Antibody substitutions against a DUF4286 domain-containing protein

An antibody aimed at this site on a DUF4286 domain-containing protein from Bacteroidota has to handle mixed chemistry. The surface is mostly helical, with a charged glutamate and a polar stretch of loop backbone among methionine, leucine and aromatic side chains. Covering the greasy parts also takes water away from the polar groups, which then need new partners.

Target sequence: MSEHIYNVTVVVNPVIEERWLKWMRKEHIPNVMETGLFLSFVFTQVFPEQEQDHPSYSIQYRAADLESIKLYMQMYADGLREQSSKAWGEHALAFRTVLEVLDENE

Starting antibody Fv: VH: EVQLVQSGAEVKKPGSSVKVSCKASGYTFTDYIMHWVRQAPGQGLEWIGEIFAKANWKKYNQKFKDRATLTVDKSTSTAYMELSSLRSEDTAVYYCARAVSIKHPGSLGVWGQGTLVTVSS VL: DIQMTQSPSSVSASVGDRVTITCKASQSVYNGLAWYQQKPGKSPKLLIYKVGNLQSGVPSRFSDSGSGTDFTLTISSLQPEDFATYFCQQSSRRPLTFGGGTKVEIK

The two are predicted to dock like this:
Amino acid sequence: MSEHIYNVTVVVNPVIEERWLKWMRKEHIPNVMETGLFLSFVFTQVFPEQEQDHPSYSIQYRAADLESIKLYMQMYADGLREQSSKAWGEHALAFRTVLEVLDENE
Amino acid sequence: EVQLVQSGAEVKKPGSSVKVSCKASGYTFTDYIMHWVRQAPGQGLEWIGEIFAKANWKKYNQKFKDRATLTVDKSTSTAYMELSSLRSEDTAVYYCARAVSIKHPGSLGVWGQGTLVTVSS
Amino acid sequence: DIQMTQSPSSVSASVGDRVTITCKASQSVYNGLAWYQQKPGKSPKLLIYKVGNLQSGVPSRFSDSGSGTDFTLTISSLQPEDFATYFCQQSSRRPLTFGGGTKVEIK
Repeated sequence: MSEHIYNVTVVVNPVIEERWLKWMRKEHIPNVMETGLFLSFVFTQVFPEQEQDHPSYSIQYRAADLESIKLYMQMYADGLREQSSKAWGEHALAFRTVLEVLDENE
Repeated sequence: EVQLVQSGAEVKKPGSSVKVSCKASGYTFTDYIMHWVRQAPGQGLEWIGEIFAKANWKKYNQKFKDRATLTVDKSTSTAYMELSSLRSEDTAVYYCARAVSIKHPGSLGVWGQGTLVTVSS
Repeated sequence: DIQMTQSPSSVSASVGDRVTITCKASQSVYNGLAWYQQKPGKSPKLLIYKVGNLQSGVPSRFSDSGSGTDFTLTISSLQPEDFATYFCQQSSRRPLTFGGGTKVEIK
């Protein structure tokens, strides 16, 4: 069973950026982790090579297997997505990919 | 009303196995995560694992991974916890506990009455 | 694993007293903390979960506070039925882990 990553990239309107970062750290990421379906996360800012109007962030949630991510999407993702939409609307737009870990250096 | 009714007390010899049942009623069994927790006499609480009947998904405390088996019977709304290779330190009250809701999967809202398992020669 | 340390291990108190119990996590559990009450010979009973969420049927004299690593349960005016052992539990990560308990005894 290979580990997988649930990757979420968020494009954030600068007007709400500081409030969104606080909410991510104090509420949203903890709520995702509480499901017990992820082992860890890495929360990063995307460093642009070119000027961007809107900052971008990545949250990579590591799961023990693909089944954990499928269960997360089945049971939790819609509710947590709705929570984000109610809080931020169009000011925080998320893009999601599921990644398989093929290799990593320990 | 939500109820969890567990099987009766057991006396076991070292090296044997025990299987504790937990019959659920008053809610949709497959919509909630069931947890198992034990408490040695006069001691604190120790989490054994969880099972989600809808997906037949399980997670174990690593301490018990090789000896504990969680199963469900959806047709009878019953959860089971089996512990093998019993030792005297496995003497404890074993509880099933249902999560508050799927949104609060690690908070244990409803508890069974407990099942005393005594391991002695 | 996240270790949960409760203090004090016991407290002697009288009816009407304010009782405060503390719980410390070895690393941040954010707001993922629950409190349970257990009377001798009985199963635990959930009081509060996810900091501030009072379980149905639990009297309002029970409240909690905290985030991250440091948490508090408060009983604002102790009643005769409140003499019991209290446990904290983190729900943030697996395995779920419990504090060692605090016994609230009659003075």

All structures and outcomes here are model predictions, and experiments could disagree. Antibody residues carry H: for the heavy chain or L: for the light, numbered sequentially along each chain, while target residues have no prefix.

At the start, H:Phe52 and H:Trp57 together cover Leu37, Leu71 and Met75, and H:Ile102 rests against Met75 and Tyr76. L:Tyr30 lies on Pro30, while L:Lys50, L:Ser91 and L:Arg94 make polar contacts with Glu34. Each mutant is built on the current lead and compared with it.

L:Tyr30Arg + L:Ser91Thr is predicted to be severely damaging. It replaces the CDR-L1 ring on Pro30 with a flexible cation and adds a methyl group to the CDR-L3 serine that hydrogen-bonds to Glu34. The mutant has no reliable modelled pose, so its contacts are unknown, and neither substitution can be blamed alone.

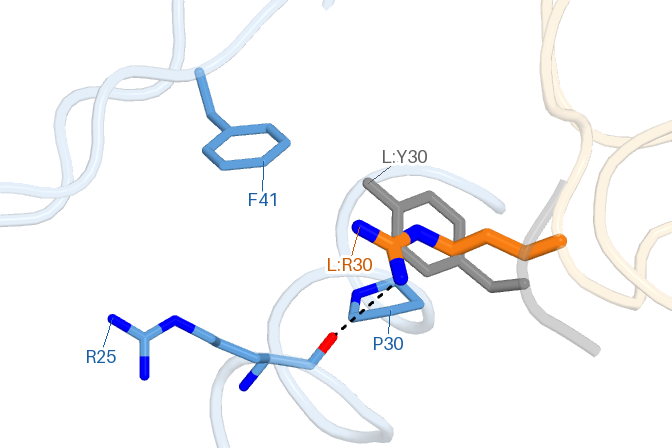
L:Tyr30Arg is shown with the old side chain in gray, the new one in orange, and target Arg25, Pro30 and Phe41 in blue. In every panel, a dashed line is a polar contact in that particular model; the text goes by what most predictions agree on, which may be fewer bonds.

H:Trp57Tyr is predicted to be advantageous and becomes the current lead. In CDR-H2, the tryptophan lies against Leu37 and Leu71, whereas the tyrosine meets Leu71 and Met75. Elsewhere, H:Ala55 reaches Met75, H:Pro105 reaches Tyr76, and H:Lys59 gains a hydrogen bond to the Gly36 backbone. The smaller ring may let the heavy chain settle closer.

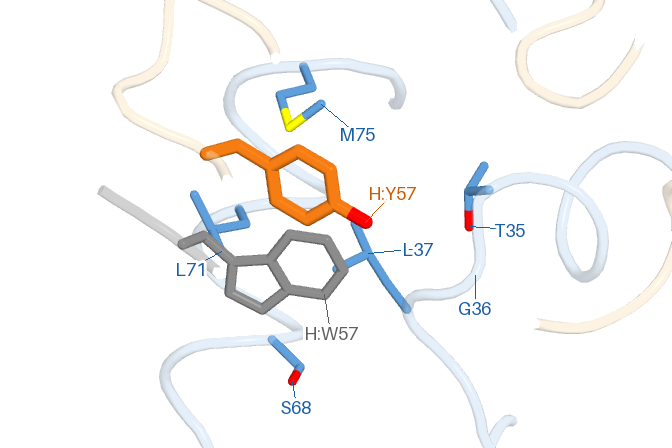
H:Trp57Tyr is shown with target Gly36, Leu37, Leu71 and Met75.

The pair H:Lys103Leu + L:Ser92Phe is also predicted to be advantageous, and both are carried forward. The CDR-H3 lysine only grazes Glu34, but the leucine sits on Gly79, where the lack of a side chain exposes the helix surface. In CDR-L3, a serine that brushes Met33 and Glu34 gives way to a ring covering Pro30 and Met33. The new nonpolar packing plausibly outweighs the lost contact between H:Ile102 and Tyr76, though each substitution's share is unknown.

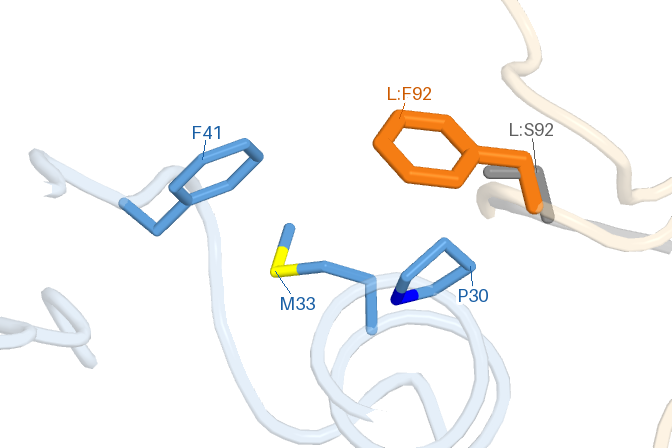
L:Ser92Phe appears beside target Pro30, Met33 and Phe41.

For H:Leu103Lys + L:Arg94Met, the predicted effect is strongly damaging. The mutant gives up the leucine on Gly79 and the CDR-L3 arginine that lies on Gly36 and hydrogen-bonds to the Glu34 backbone. A methionine side chain cannot donate that bond, but without a dependable pose the cause remains uncertain.

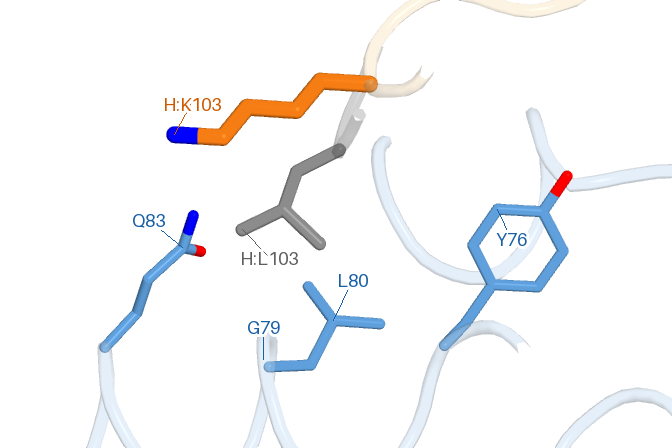
H:Leu103Lys is drawn with target Tyr76, Gly79, Leu80 and Gln83.

H:Pro105Gln is predicted to be very damaging. This CDR-H3 proline fits against both Glu34 and Tyr76, and glutamine keeps only Tyr76. The neighbouring H:Gly106 loses its backbone hydrogen bond to Glu34, while H:Ala55 and H:Tyr57 come off Met75. A bond gained between L:Ser91 and Glu34 apparently cannot compensate. Proline restricts backbone rotation, so it may be holding the loop in shape.

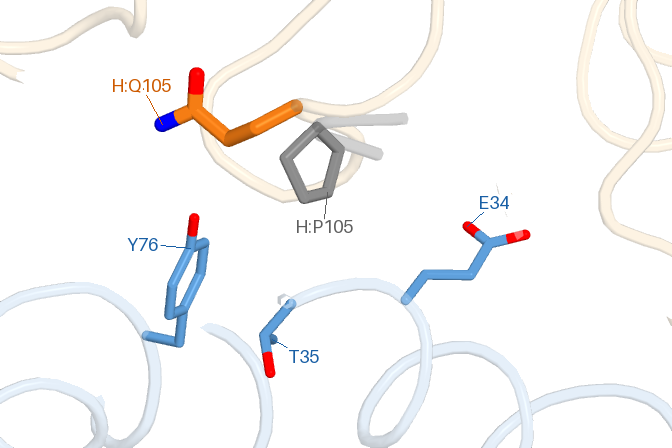
H:Pro105Gln is shown near target Glu34, Thr35 and Tyr76.

H:Pro105Lys is likewise predicted to be strongly damaging. Lysine could in principle pair with Glu34, yet it is modelled only against Tyr76. L:Ser91 again gains a bond to Glu34 as H:Gly106 loses one, and H:Lys59 releases the Gly36 backbone. Loop geometry seems to matter more here than complementary charge.

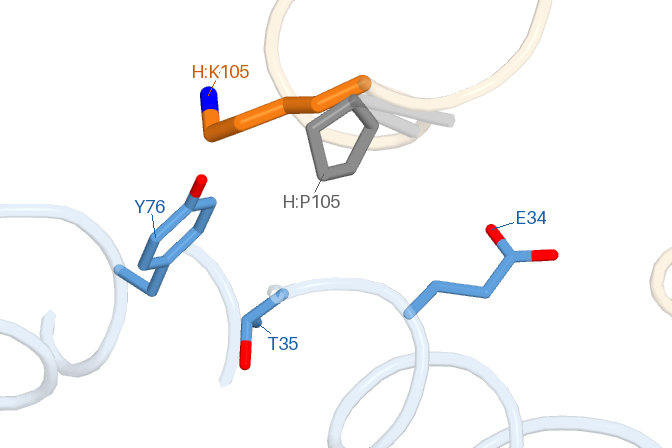
H:Pro105Lys appears with target Glu34, Thr35 and Tyr76.

Combining H:Pro105Trp + L:Arg94His is predicted to be severely damaging. Tryptophan is much bulkier than the proline against Glu34 and Tyr76, and histidine may be too short to make the arginine's bond to the Glu34 backbone. No trustworthy pose emerges to check either idea.

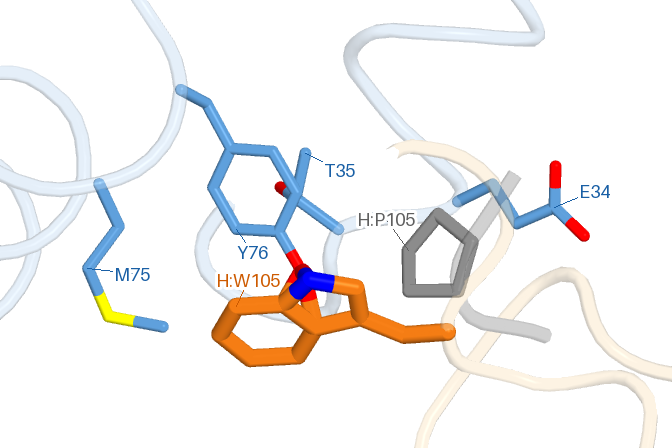
H:Pro105Trp is drawn among target Glu34, Thr35, Met75 and Tyr76.

L:Arg93Leu is predicted to be advantageous and joins the current lead. The CDR-L3 arginine hydrogen-bonds to the Leu39 backbone, while the leucine only skims Met33, Phe38 and Leu39. In the other chain, H:His104 gains a hydrogen bond to Glu34. One reading is that the arginine's bond does not repay the cost of holding a charge beside nonpolar residues.

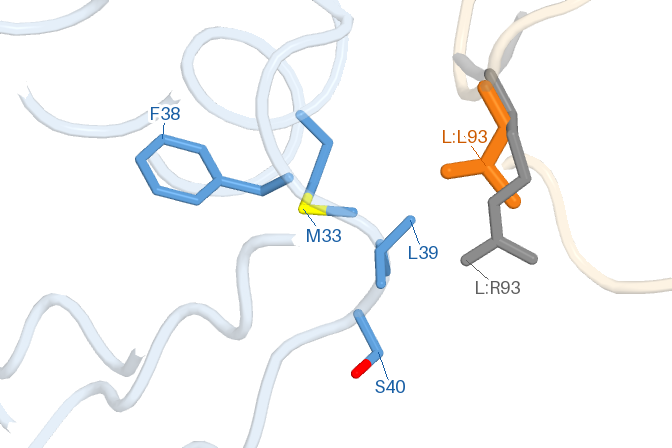
L:Arg93Leu is shown beside target Met33, Phe38, Leu39 and Ser40.

With H:Pro105Arg, the prediction is strongly damaging. The proline's fit against Glu34 and Tyr76 is given up, and the antibody cannot be placed with confidence. Together with glutamine and lysine, this suggests that a long, flexible side chain is a poor stand-in for the compact ring.

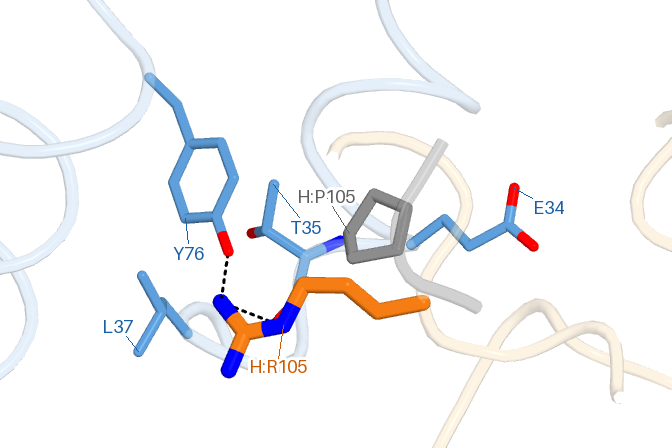
H:Pro105Arg appears near target Glu34, Thr35, Leu37 and Tyr76.

L:Tyr30Phe is predicted to be damaging. In the current lead the tyrosine lies against Pro30 and Phe41, and phenylalanine keeps both. The hydroxyl appears to contribute something, but the contacts do not show what.

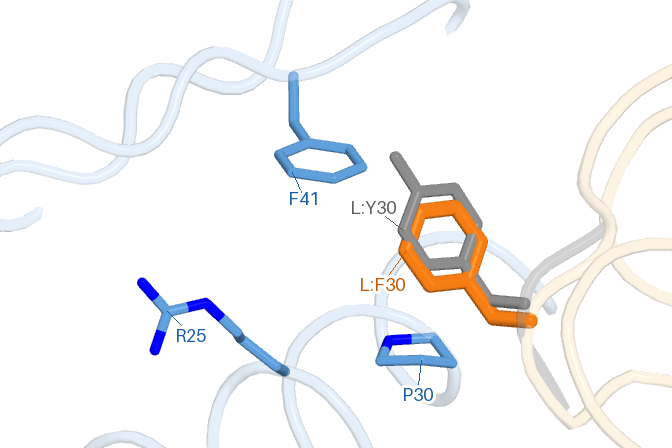
L:Tyr30Phe is drawn with target Arg25, Pro30 and Phe41.

On its own, L:Arg94Ser is predicted to be highly damaging. Serine loses the hydrogen bond to the Glu34 backbone and hardly reaches Gly36. CDR-H3 changes too: H:His104 loses its bond to Glu34, H:Leu103 trades Gln83 for Leu80, and H:Ile102 regains Tyr76. The long arginine probably helps seat both chains, so its removal may also contribute to the results of the methionine and histidine double mutants.

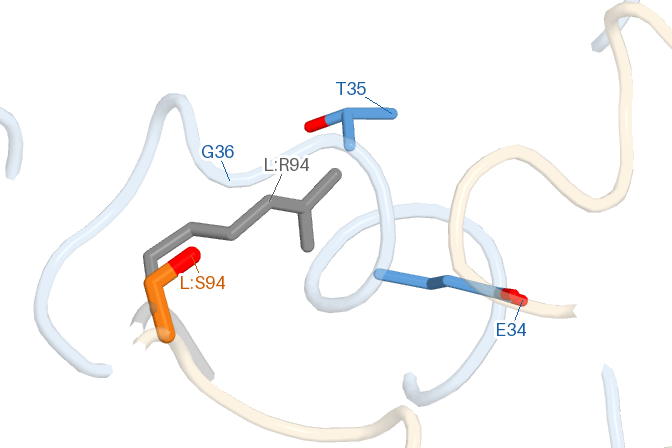
L:Arg94Ser is shown with target Glu34, Thr35 and Gly36.

The substitution H:Phe52Asn is predicted to be advantageous and is kept. Both side chains rest on Met75 from CDR-H2, so the contacts do not explain the gain. Asparagine may supply enough packing while leaving less nonpolar surface exposed.

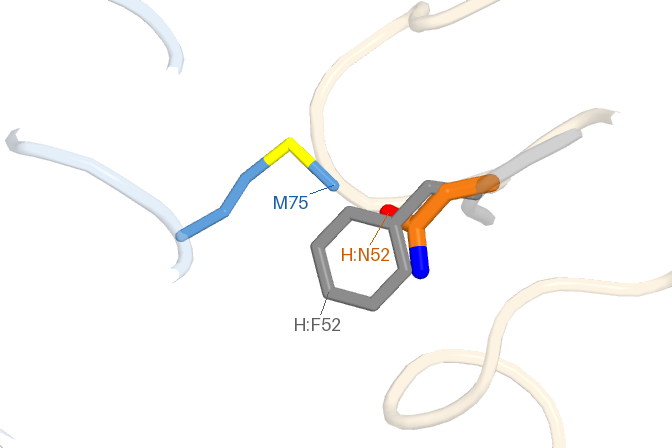
H:Phe52Asn appears next to target Met75.

For L:Phe92Leu, the predicted effect is damaging. Phenylalanine now sits on Met33, while leucine touches both Pro30 and Met33, so reaching more residues need not mean a better fit. A flat aromatic face may suit the methionine sulfur better than a branched aliphatic group does.

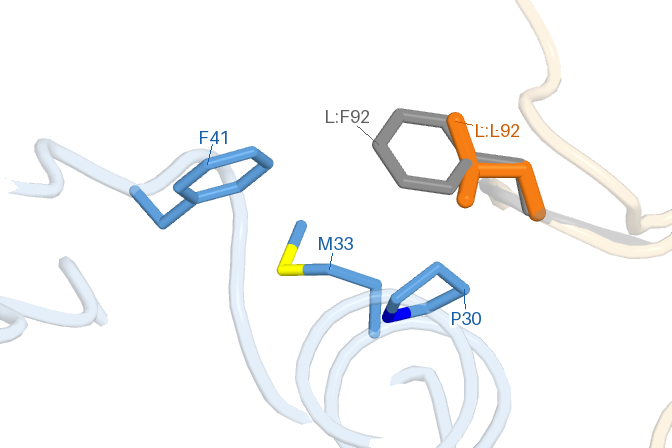
L:Phe92Leu is drawn beside target Pro30, Met33 and Phe41.

H:Leu103Gly + H:Gly106Arg is predicted to be severely damaging. One substitution deletes the side chain lying on Gly79 and Gln83. The other adds bulk and charge where the antibody backbone bonds to Glu34. Lost packing and crowding are both plausible, but no reliable pose is available and the two effects cannot be separated.

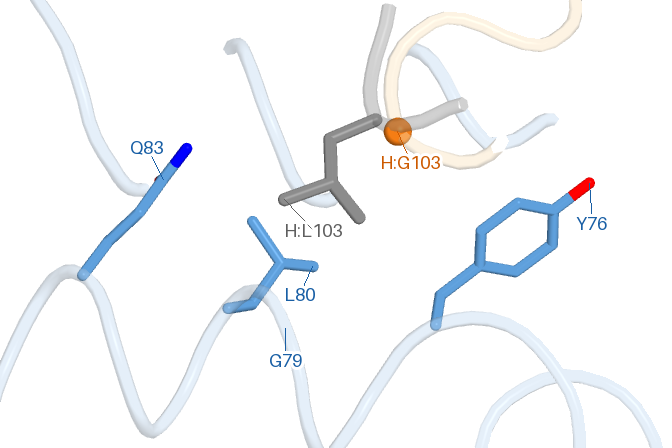
H:Leu103Gly is shown with target Tyr76, Gly79, Leu80 and Gln83.

H:Lys54Phe is predicted to be tolerated, with an essentially neutral effect, and is not carried forward. The CDR-H2 lysine makes only glancing contact with Gln74, whereas phenylalanine lies against it. A hydrophobic ring probably gains little from covering a polar amide.

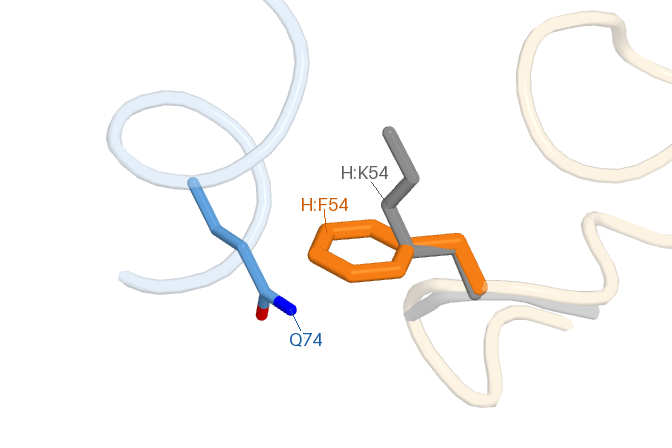
H:Lys54Phe appears beside target Gln74.

The best design overall carries H:Phe52Asn + H:Trp57Tyr + H:Lys103Leu + L:Ser92Phe + L:Arg93Leu. It is predicted to be far better than the start, and its interface is modelled with confidence.

Final sequence: VH: EVQLVQSGAEVKKPGSSVKVSCKASGYTFTDYIMHWVRQAPGQGLEWIGEINAKANYKKYNQKFKDRATLTVDKSTSTAYMELSSLRSEDTAVYYCARAVSILHPGSLGVWGQGTLVTVSS VL: DIQMTQSPSSVSASVGDRVTITCKASQSVYNGLAWYQQKPGKSPKLLIYKVGNLQSGVPSRFSDSGSGTDFTLTISSLQPEDFATYFCQQSFLRPLTFGGGTKVEIK

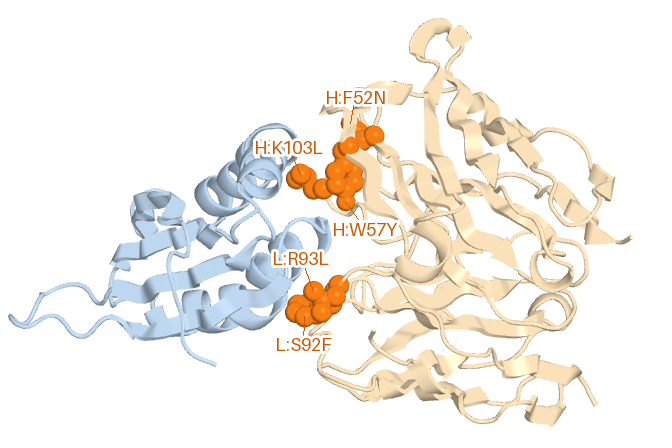
The whole final complex is shown with the target in pale blue, the antibody in pale orange, and side chains that differ from the start as orange spheres.

The predictions favor a binder that surrounds Glu34 and the adjoining loop with well-placed donors. L:Lys50 supplies a salt bridge to Glu34, H:His104 and the H:Gly106 backbone add hydrogen bonds, and L:Arg94 and H:Lys59 engage the backbone at Glu34 and Gly36, respectively. Of these, only the long arginine at L:94 is supported by a single substitution. Proline at H:105 is preferred over every replacement tried, probably because it positions its neighbours.

Around that polar centre, the predictions favor tyrosine over tryptophan at H:57 against Leu37, Leu71 and Met75, with a small amide at H:52. They also favor an aromatic ring at L:92 on Met33, tyrosine at L:30 on Pro30 and Phe41, and leucine over arginine at L:93. Leucine at H:103 appears to suit Gly79 and Gln83, although it is only tested in pairs. The changes to avoid, on these predictions, are replacing H:Pro105, shortening L:Arg94, removing the L:Tyr30 hydroxyl or the L:Phe92 ring, and adding positive charge to CDR-H3 merely because a glutamate is nearby.